Side-chain replacements in a nanobody directed at an Enterococcus DNA-packaging protein

Target sequence: MLNRLEMIKQSLRIPYTDDDGLLVALDAASMEYVGNAVNSEAIGYQEDDLFVNATLLLTQYWYLNRGEAIADHIPVYVTSMIQQLRGKYA

Starting nanobody sequence: ELQLVESGGGLVQAGGSLTVSCAASGDISRIYVMGWSRQAPGKERELVAEIYRGGSTQYADTVKGRFTISRDNAKNTLYLQMNSLKPEDTAMYYCAAHTISSRGGLVEHWGQGTQVTVSG

Modelled complex:
Amino acid sequence: MLNRLEMIKQSLRIPYTDDDGLLVALDAASMEYVGNAVNSEAIGYQEDDLFVNATLLLTQYWYLNRGEAIADHIPVYVTSMIQQLRGKYA
Amino acid sequence: ELQLVESGGGLVQAGGSLTVSCAASGDISRIYVMGWSRQAPGKERELVAEIYRGGSTQYADTVKGRFTISRDNAKNTLYLQMNSLKPEDTAMYYCAAHTISSRGGLVEHWGQGTQVTVSG
């Protein structure tokens, strides 16, 4: 199994290590953001494929838009995944 | 609201050392990067150093080996230790924090700056 950093870098086609620290920081933030939005007290959601995919996509989104004045929202496809997770881990 | 307050600037002789500090207060839980930038008169603001949430650091080539960025999480304070200072390091030094907003947006916060002047 590829680790999260390797998966993110492959998806973004990043061949260098210069942004590894930033990617790890954004990834940790994405896992916190989605986990808190779902249910921070729930058990087992971290290994759910939906959680894994939502957080990886959110990390990629933040990375690609980090130099922009991003509106105060996340992509609809991430919001949709969060909503499904909220229903599953209520 | 996140607030950043720099301190520790001043006048120092070339070859000397100085530490600048940045106290973070308010909604600090969503910070994923903190850093220092500087702006000399008539020049563009430039990145000096960053420290990521995981502890890794990056430095501008012009300061590598001379400057050290660090963070005291208990005090929510960012430091920049500046050694072997040169007249070229003279600038207003700004603290920055990059956060994730409650709605998932990326937000950049800046302090008011602290002046560092290197003579000689």
């Amino acid at each position: 199994m590829l680790n999260r950093l390797e998966m993110i870098k492959q998806s973004l086609r990043i061949p260098y290590t210069d942004d590894d620290g930033l990617l790890v920081a954004l990834d940790a933030a994405s896992m916190e953001y989605v986990g808190n939005a779902v249910n921070s007290e729930a058990i087992g959601y971290q290994e759910d494929d939906l959680f894994v995919n939502a957080t990886l996509l959110l990390t990629q989104y933040w990375y690609l838009n980090r130099g922009e004045a991003i509106a105060d929202h996340i992509p609809v496809y991430v919001t949709s995944m969060i909503q499904q997770l909220r229903g599953k881990y209520a | 609201e996140l607030q950043l307050v720099e301190s520790g600037g001043g006048l120092v002789q070339a070859g000397g050392s100085l530490t600048v500090s940045c106290a973070a207060s308010g909604d600090i839980s969503r910070i994923y990067v903190m850093g220092w930038s500087r702006q000399a008169p008539g020049k563009e603001r430039e990145l000096v150093a960053e420290i990521y949430r995981g502890g890794s650091t990056q430095y501008a080539d012009t300061v590598k080996g001379r400057f050290t960025i660090s963070r005291d999480n208990a005090k929510n304070t960012l430091y920049l230790q500046m050694n072997s200072l040169k007249p070229e390091d003279t600038a207003m030094y700004y603290c920055a924090a990059h956060t994730i907003s409650s709605r998932g947006g990326l937000v950049e916060h800046w302090g008011q700056g602290t002046q560092v002047t290197v003579s000689g």

The target is a DNA-packaging protein from Enterococcus, or possibly one domain of it, and the binder is a 120-residue nanobody (VHH). Both chains are numbered sequentially, without an antibody numbering scheme. All structures and binding effects are computed rather than measured, and may be mistaken.

The site on the target combines helical residues (G21, L22, A25, L26, A28, A29, E32, Y33 and W62) with loop residues (D18, D19, R66, G67 and I70 to I74). In the starting binder, Y32 of CDR1 and Y52 and R53 of CDR2 lie against the helical part, while Q58 of CDR2 reaches target D18. CDR3 engages target Y33, W62 and the loop beyond through I100, S102, R103, G104 and L106. Each trial modifies the reference, meaning the best design so far, and is judged against it. The starting nanobody is the first reference.

Trial 1. The interaction made by the R103Y+G104N variant is predicted to lose much of its strength against the reference. Binder R103 forms a salt bridge with target D72 and backbone hydrogen bonds with target Y33 and I74, while the backbone of binder G104 bonds to target Y33 and W62. The variant cannot be placed reliably. Lost charge or reduced backbone freedom could be responsible.

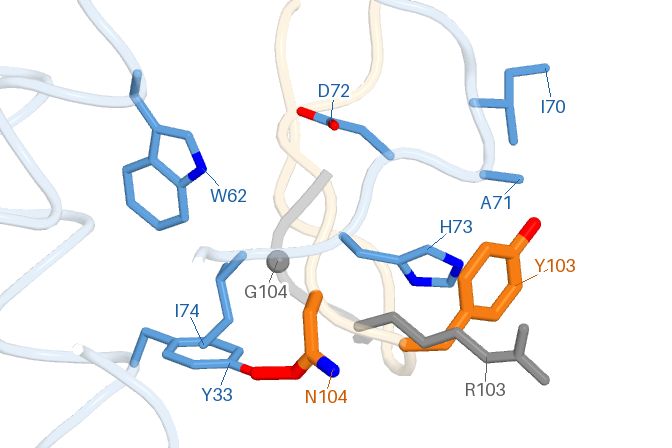
R103Y+G104N, with old side chains in gray, new ones in orange and target residues, including Y33, W62 and D72, in blue. Here and below, any dashes link polar atoms that lie close in one sampled model; the discussion ignores those that don't recur across predictions.

Trial 2. Carrying Y32R+L106G, the binder forms a modelled interaction far weaker than that of the reference. Binder Y32 originally covers target L22, A25 and L26, and binder L106 rests against target W62, R66 and I70. No dependable binding arrangement emerges, plausibly because one nonpolar patch is offered a charge while the other loses its partner side chain.

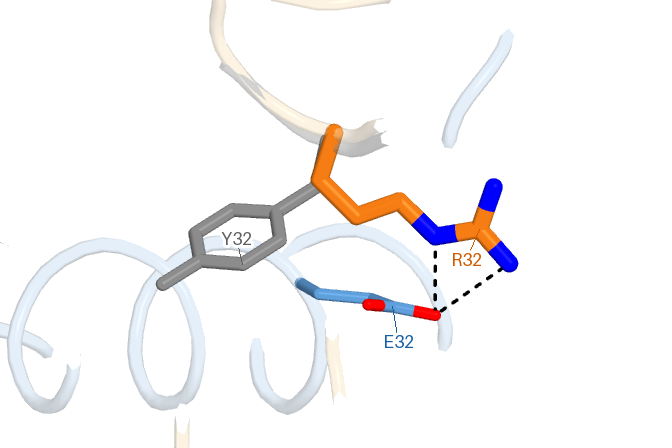
Y32R and target E32, with the old binder superimposed on the new pose.

Trial 3. The S29R+L106F variant shows much poorer predicted binding. Binder S29 only grazes target E32, whereas binder L106 sits among target W62, R66 and I70. A rigid aromatic ring may fit there less well than leucine, but the variant's position is uncertain and the arginine may also contribute.

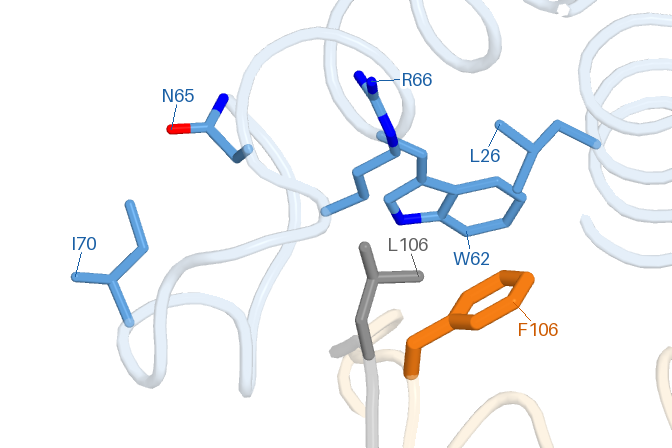
L106F with target L26, W62, R66 and I70.

Trial 4. In this binder, Y52Q+R53Y sharply reduces predicted binding. The pair removes the ring that lies over target G21 and L22, along with the arginine that contacts target A25 and A28 and pairs with target E32. The model finds no convincing placement, which suggests that CDR2 depends on the flat packing surface, the salt bridge or both.

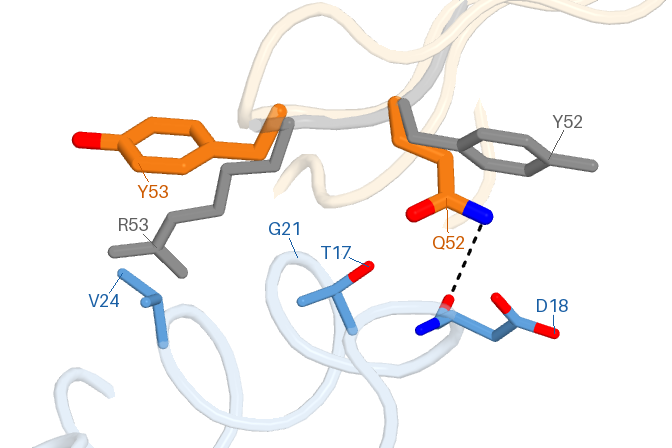
Y52Q+R53Y with target T17, D18, G21 and V24, the old binder overlaid on the new pose.

Trial 5. I100M seems, in the prediction, to diminish affinity greatly. Binder I100 leans on target W62, and this replacement alone leaves the complex without a trustworthy geometry. Methionine is also hydrophobic, so the compact, branched shape of isoleucine probably matters beside the tryptophan.

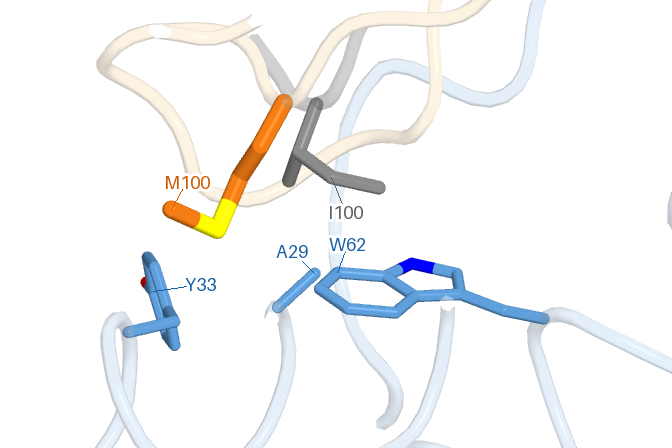
I100M with target A29, Y33 and W62.

Trial 6. The interaction made by the S56R+R103H variant loses computed strength against the reference. Binder R56 settles against target G21, which serine hardly reaches. Binder H103 still touches target D72 but lacks the salt bridge and the backbone bonds to target Y33 and I74, and binder S102 also loses its bond to target Y33. These polar losses likely outweigh the added packing.

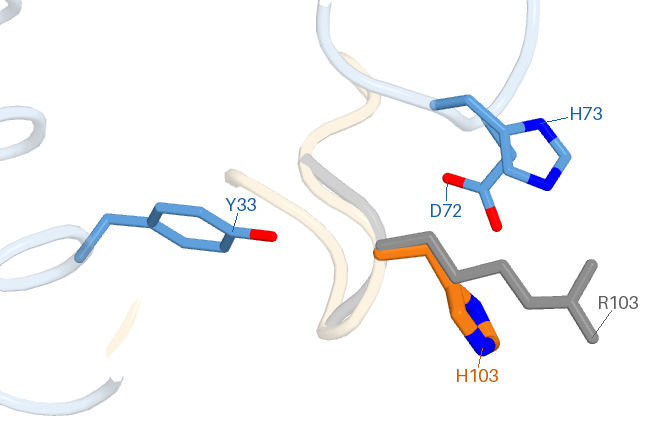
R103H with target Y33, D72 and H73.

Trial 7. Carrying G104S+L106S, the binder is expected to hold the target far more weakly than the reference does. Both original residues engage target W62, the glycine through its backbone and the leucine through its side chain. New contacts cannot be assigned with confidence. Serine may restrict the loop at position 104, supply too little nonpolar surface at 106, or both.

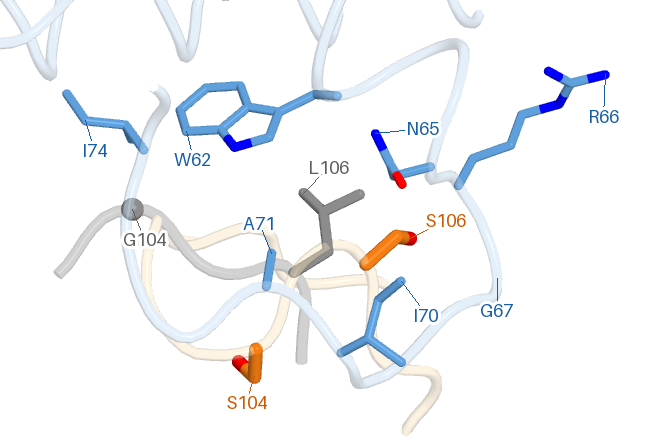
G104S+L106S with target W62, R66, I70 and I74.

Trial 8. The Y32F variant shows poorer predicted binding. Binder F32 retains contact with target A25 and L26 but no longer reaches target L22. Only a hydroxyl is removed, and it makes no evident hydrogen bond to the target, so the contacts leave the cause unclear.

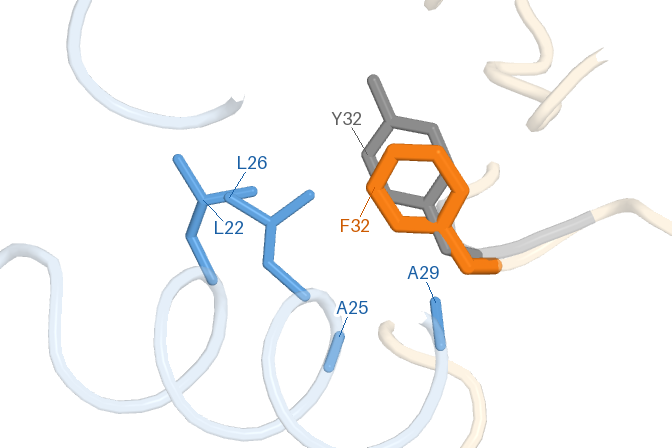
Y32F with target L22, A25, L26 and A29.

Trial 9. In this binder, G105L+L106V reduces modelled binding. Binder L105 gains packing against target D72 and H73, which glycine merely skims. Binder V106, however, keeps target W62 while losing target R66 and I70, and the backbone bond from binder S102 to target Y33 disappears. Valine may be too short here, although its effect is not isolated.

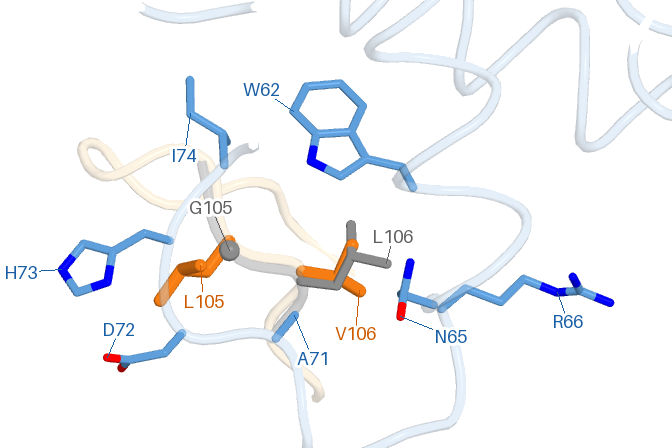
G105L+L106V with target W62, R66, D72 and H73.

Trial 10. Y52R+Q58R seems to diminish predicted affinity severely. In the reference, binder Y52 covers target G21 and L22, and binder Q58 hydrogen-bonds to the backbone of target D18. The variant has no well-defined pose. Losing the ring is a plausible cause, as in trial 4, but both trials include a second replacement.

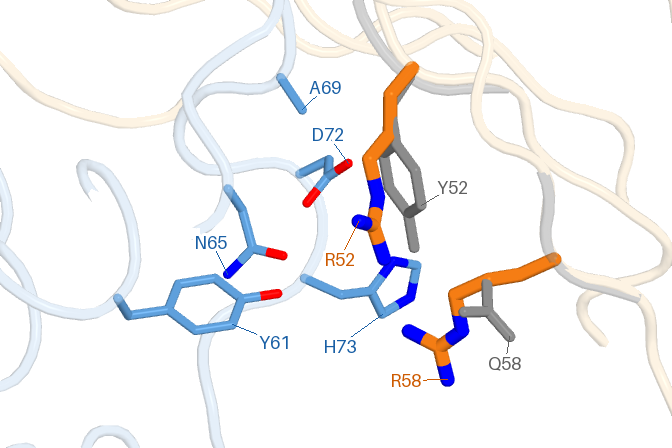
Y52R+Q58R with target Y61, N65, D72 and H73, the old binder superimposed on the new pose.

Trial 11. The interaction made by the Q58K variant is predicted to gain strength over the reference. Binder K58 exchanges the hydrogen bond to the backbone of target D18 for a salt bridge with target D19. A flexible, positively charged side chain appears to suit this acidic loop better than a neutral amide. Q58K is carried forward in the new reference.

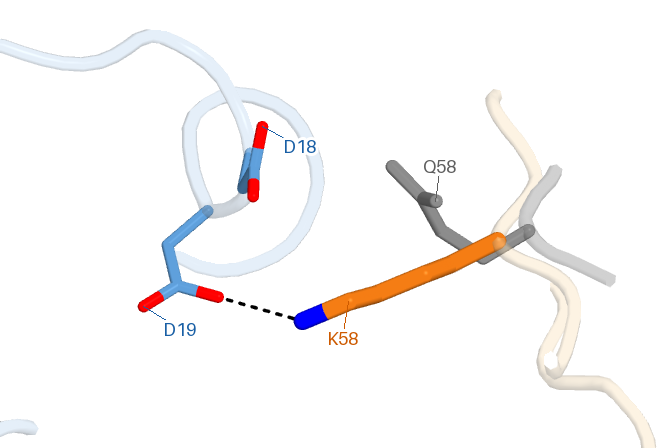
Q58K with target D18 and D19.

Trial 12. Carrying S101N, the binder forms a computed interaction that roughly matches that of the reference. Serine and asparagine alike only brush target Y33 and D72. Elsewhere, binder G104 gains a backbone bond to target Y33 and binder R53 loses contact with target A25, changes that may offset each other. The replacement is not retained.

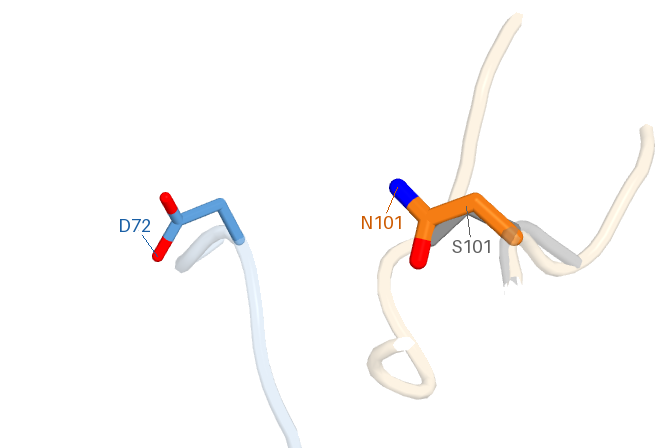
S101N with target D72.

Trial 13. The Y32V+S56G variant shows better predicted binding. Binder V32 rests on target A25, where tyrosine in the reference meets target L22 and L26, and binder G56 gives up a marginal contact with target G21. Further away, binder E50 forms a salt bridge with target R66, binder H98 packs against that arginine, and binder R103 meets target H73. Binder R53 and S102 lose their respective contacts with target A25 and Y33. The smaller residues may let the nanobody settle differently, though neither can be credited alone. Both join Q58K in the reference.

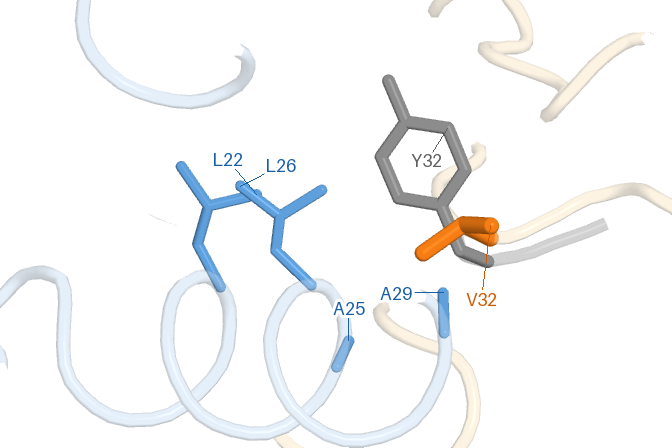
Y32V with target L22, A25, L26 and A29.

Trial 14. In this binder, G104Y+V107N greatly reduces computed binding. Binder Y104 lies against target D72 and H73 and bonds to the latter backbone to backbone, but glycine's bond to target W62 is gone. Binder N107 scarcely reaches target D72, against which valine packs. Binder S101, R103 and L106 also lose contacts with target D72, H73 and L26, respectively. Such widespread losses suggest a displaced CDR3, perhaps because position 104 has little room for a side chain.

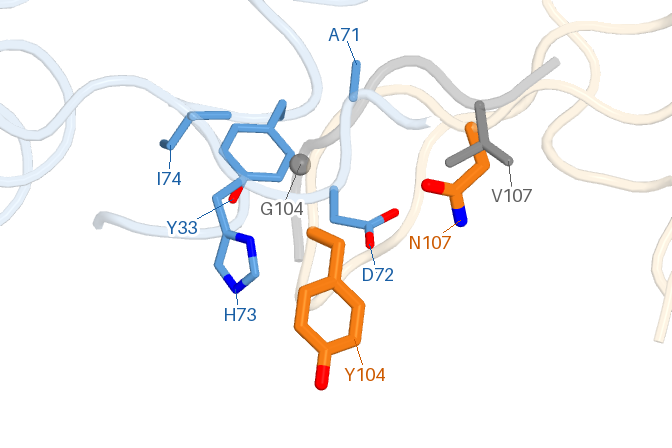
G104Y+V107N with target Y33, D72, H73 and I74.

Trial 15. E50Y+S101N seems to diminish modelled affinity drastically. In the reference, binder E50 pairs with target R66 and binder S101 now hydrogen-bonds to target D72. The variant yields no credible pose. The earlier neutrality of S101N points toward the lost negative charge, but serine lacked its present bond in that trial, so both replacements may matter.

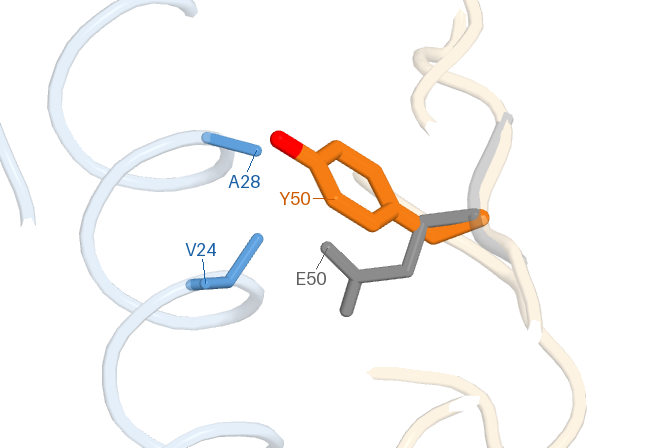
E50Y with target V24 and A28, the old binder overlaid on the new pose.

Trial 16. The interaction made by the H98L+S101N variant loses predicted strength against the reference. Binder L98 lets go of target R66, and binder N101 fails to keep the hydrogen bond to target D72. The salt bridge from binder E50 to target R66 also breaks, and binder L106 and V107 leave target L26 and D72, respectively. New packing of binder K58 on target D18 and a backbone bond from binder R103 to target I74 apparently do not compensate for the disrupted polar contacts.

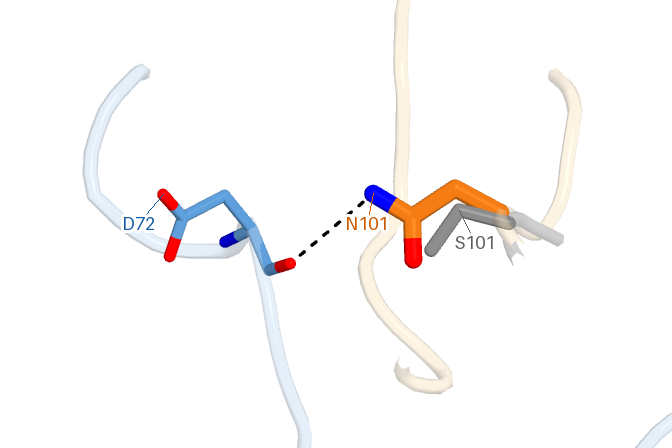
S101N beside target D72.

Trial 17. Carrying H98Q, the binder is predicted to engage the target about as strongly as the reference does. Binder Q98 preserves the packing against target R66 and adds a hydrogen bond to it. Binder V32 gains target L26, while binder R103 loses target H73. The additional hydrogen bond brings no evident net benefit, and the reference keeps H98.

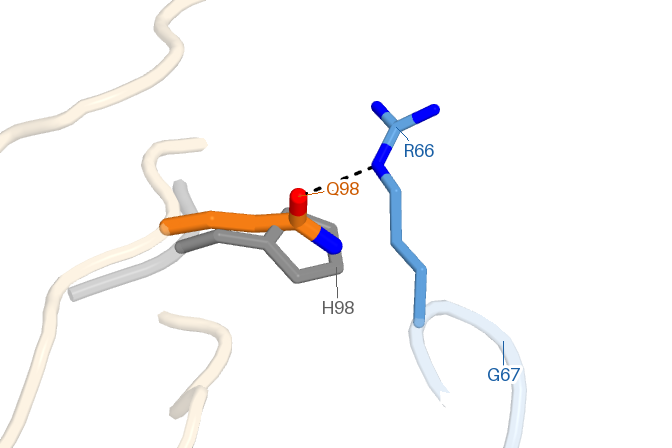
H98Q with target R66 and G67.

Trial 18. The H98E+G105Q variant shows better predicted binding. Binder E98 maintains the packing against target R66 and adds a salt bridge. Binder Q105 lies against target I70 and hydrogen-bonds to the backbone of target A71, where glycine makes only glancing contacts. Binder V32 gains target A29, while binder S101 and V107 lose target D72 and binder R103 loses target H73. Charge pairing may achieve what leucine and glutamine at 98 do not, but Q105 could equally explain the gain. Both replacements are kept.

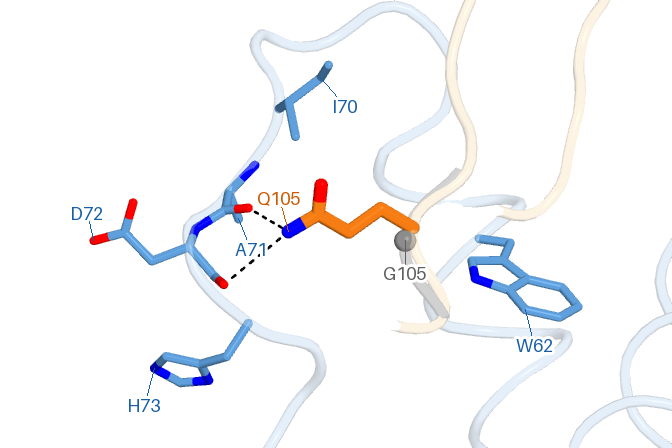
G105Q with target W62, I70, A71, D72 and H73.

The best design overall carries Y32V+S56G+Q58K+H98E+G105Q. It is predicted to bind far better than the starting nanobody, and its interface is modelled with confidence.

Final nanobody sequence: ELQLVESGGGLVQAGGSLTVSCAASGDISRIVVMGWSRQAPGKERELVAEIYRGGGTKYADTVKGRFTISRDNAKNTLYLQMNSLKPEDTAMYYCAAETISSRGQLVEHWGQGTQVTVSG

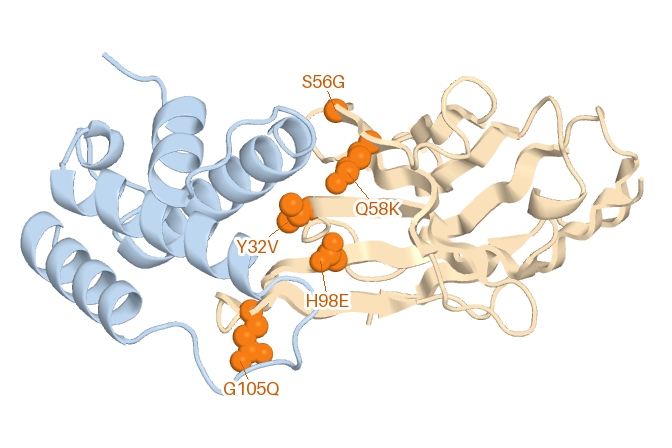
The whole final complex, with the target in pale blue, the binder in pale orange and the side chains that differ from the start as orange spheres.

For this target, the predictions favor a closely fitted nonpolar contact supported by complementary charges. Positive binder residues K58 and R53 pair with target D19 and E32, respectively, and negative binder residues E50 and E98 both pair with target R66. Branched aliphatic residues at binder positions 100 and 106 meet target W62, and the ring of binder Y52 covers target G21 and L22. A compact valine at binder position 32, favored together with glycine at 56, fits target A25, L26 and A29. In CDR3, G104 offers its backbone to target Y33 and W62, Q105 supplies a hydrogen bond to target A71, and both Q105 and V107 rest on target I70.

The predictions argue most directly against methionine at binder position 100 and phenylalanine at 32, each unfavorable alone despite being a conservative replacement. Evidence from paired replacements also discourages adding a side chain at binder position 104, exchanging L106 for a smaller, polar or aromatic residue, removing the ring of Y52, or giving up the charge of E50 or R53. Replacing binder R103 is likewise disfavored in the starting design, although it is not among the main contacts of the final one.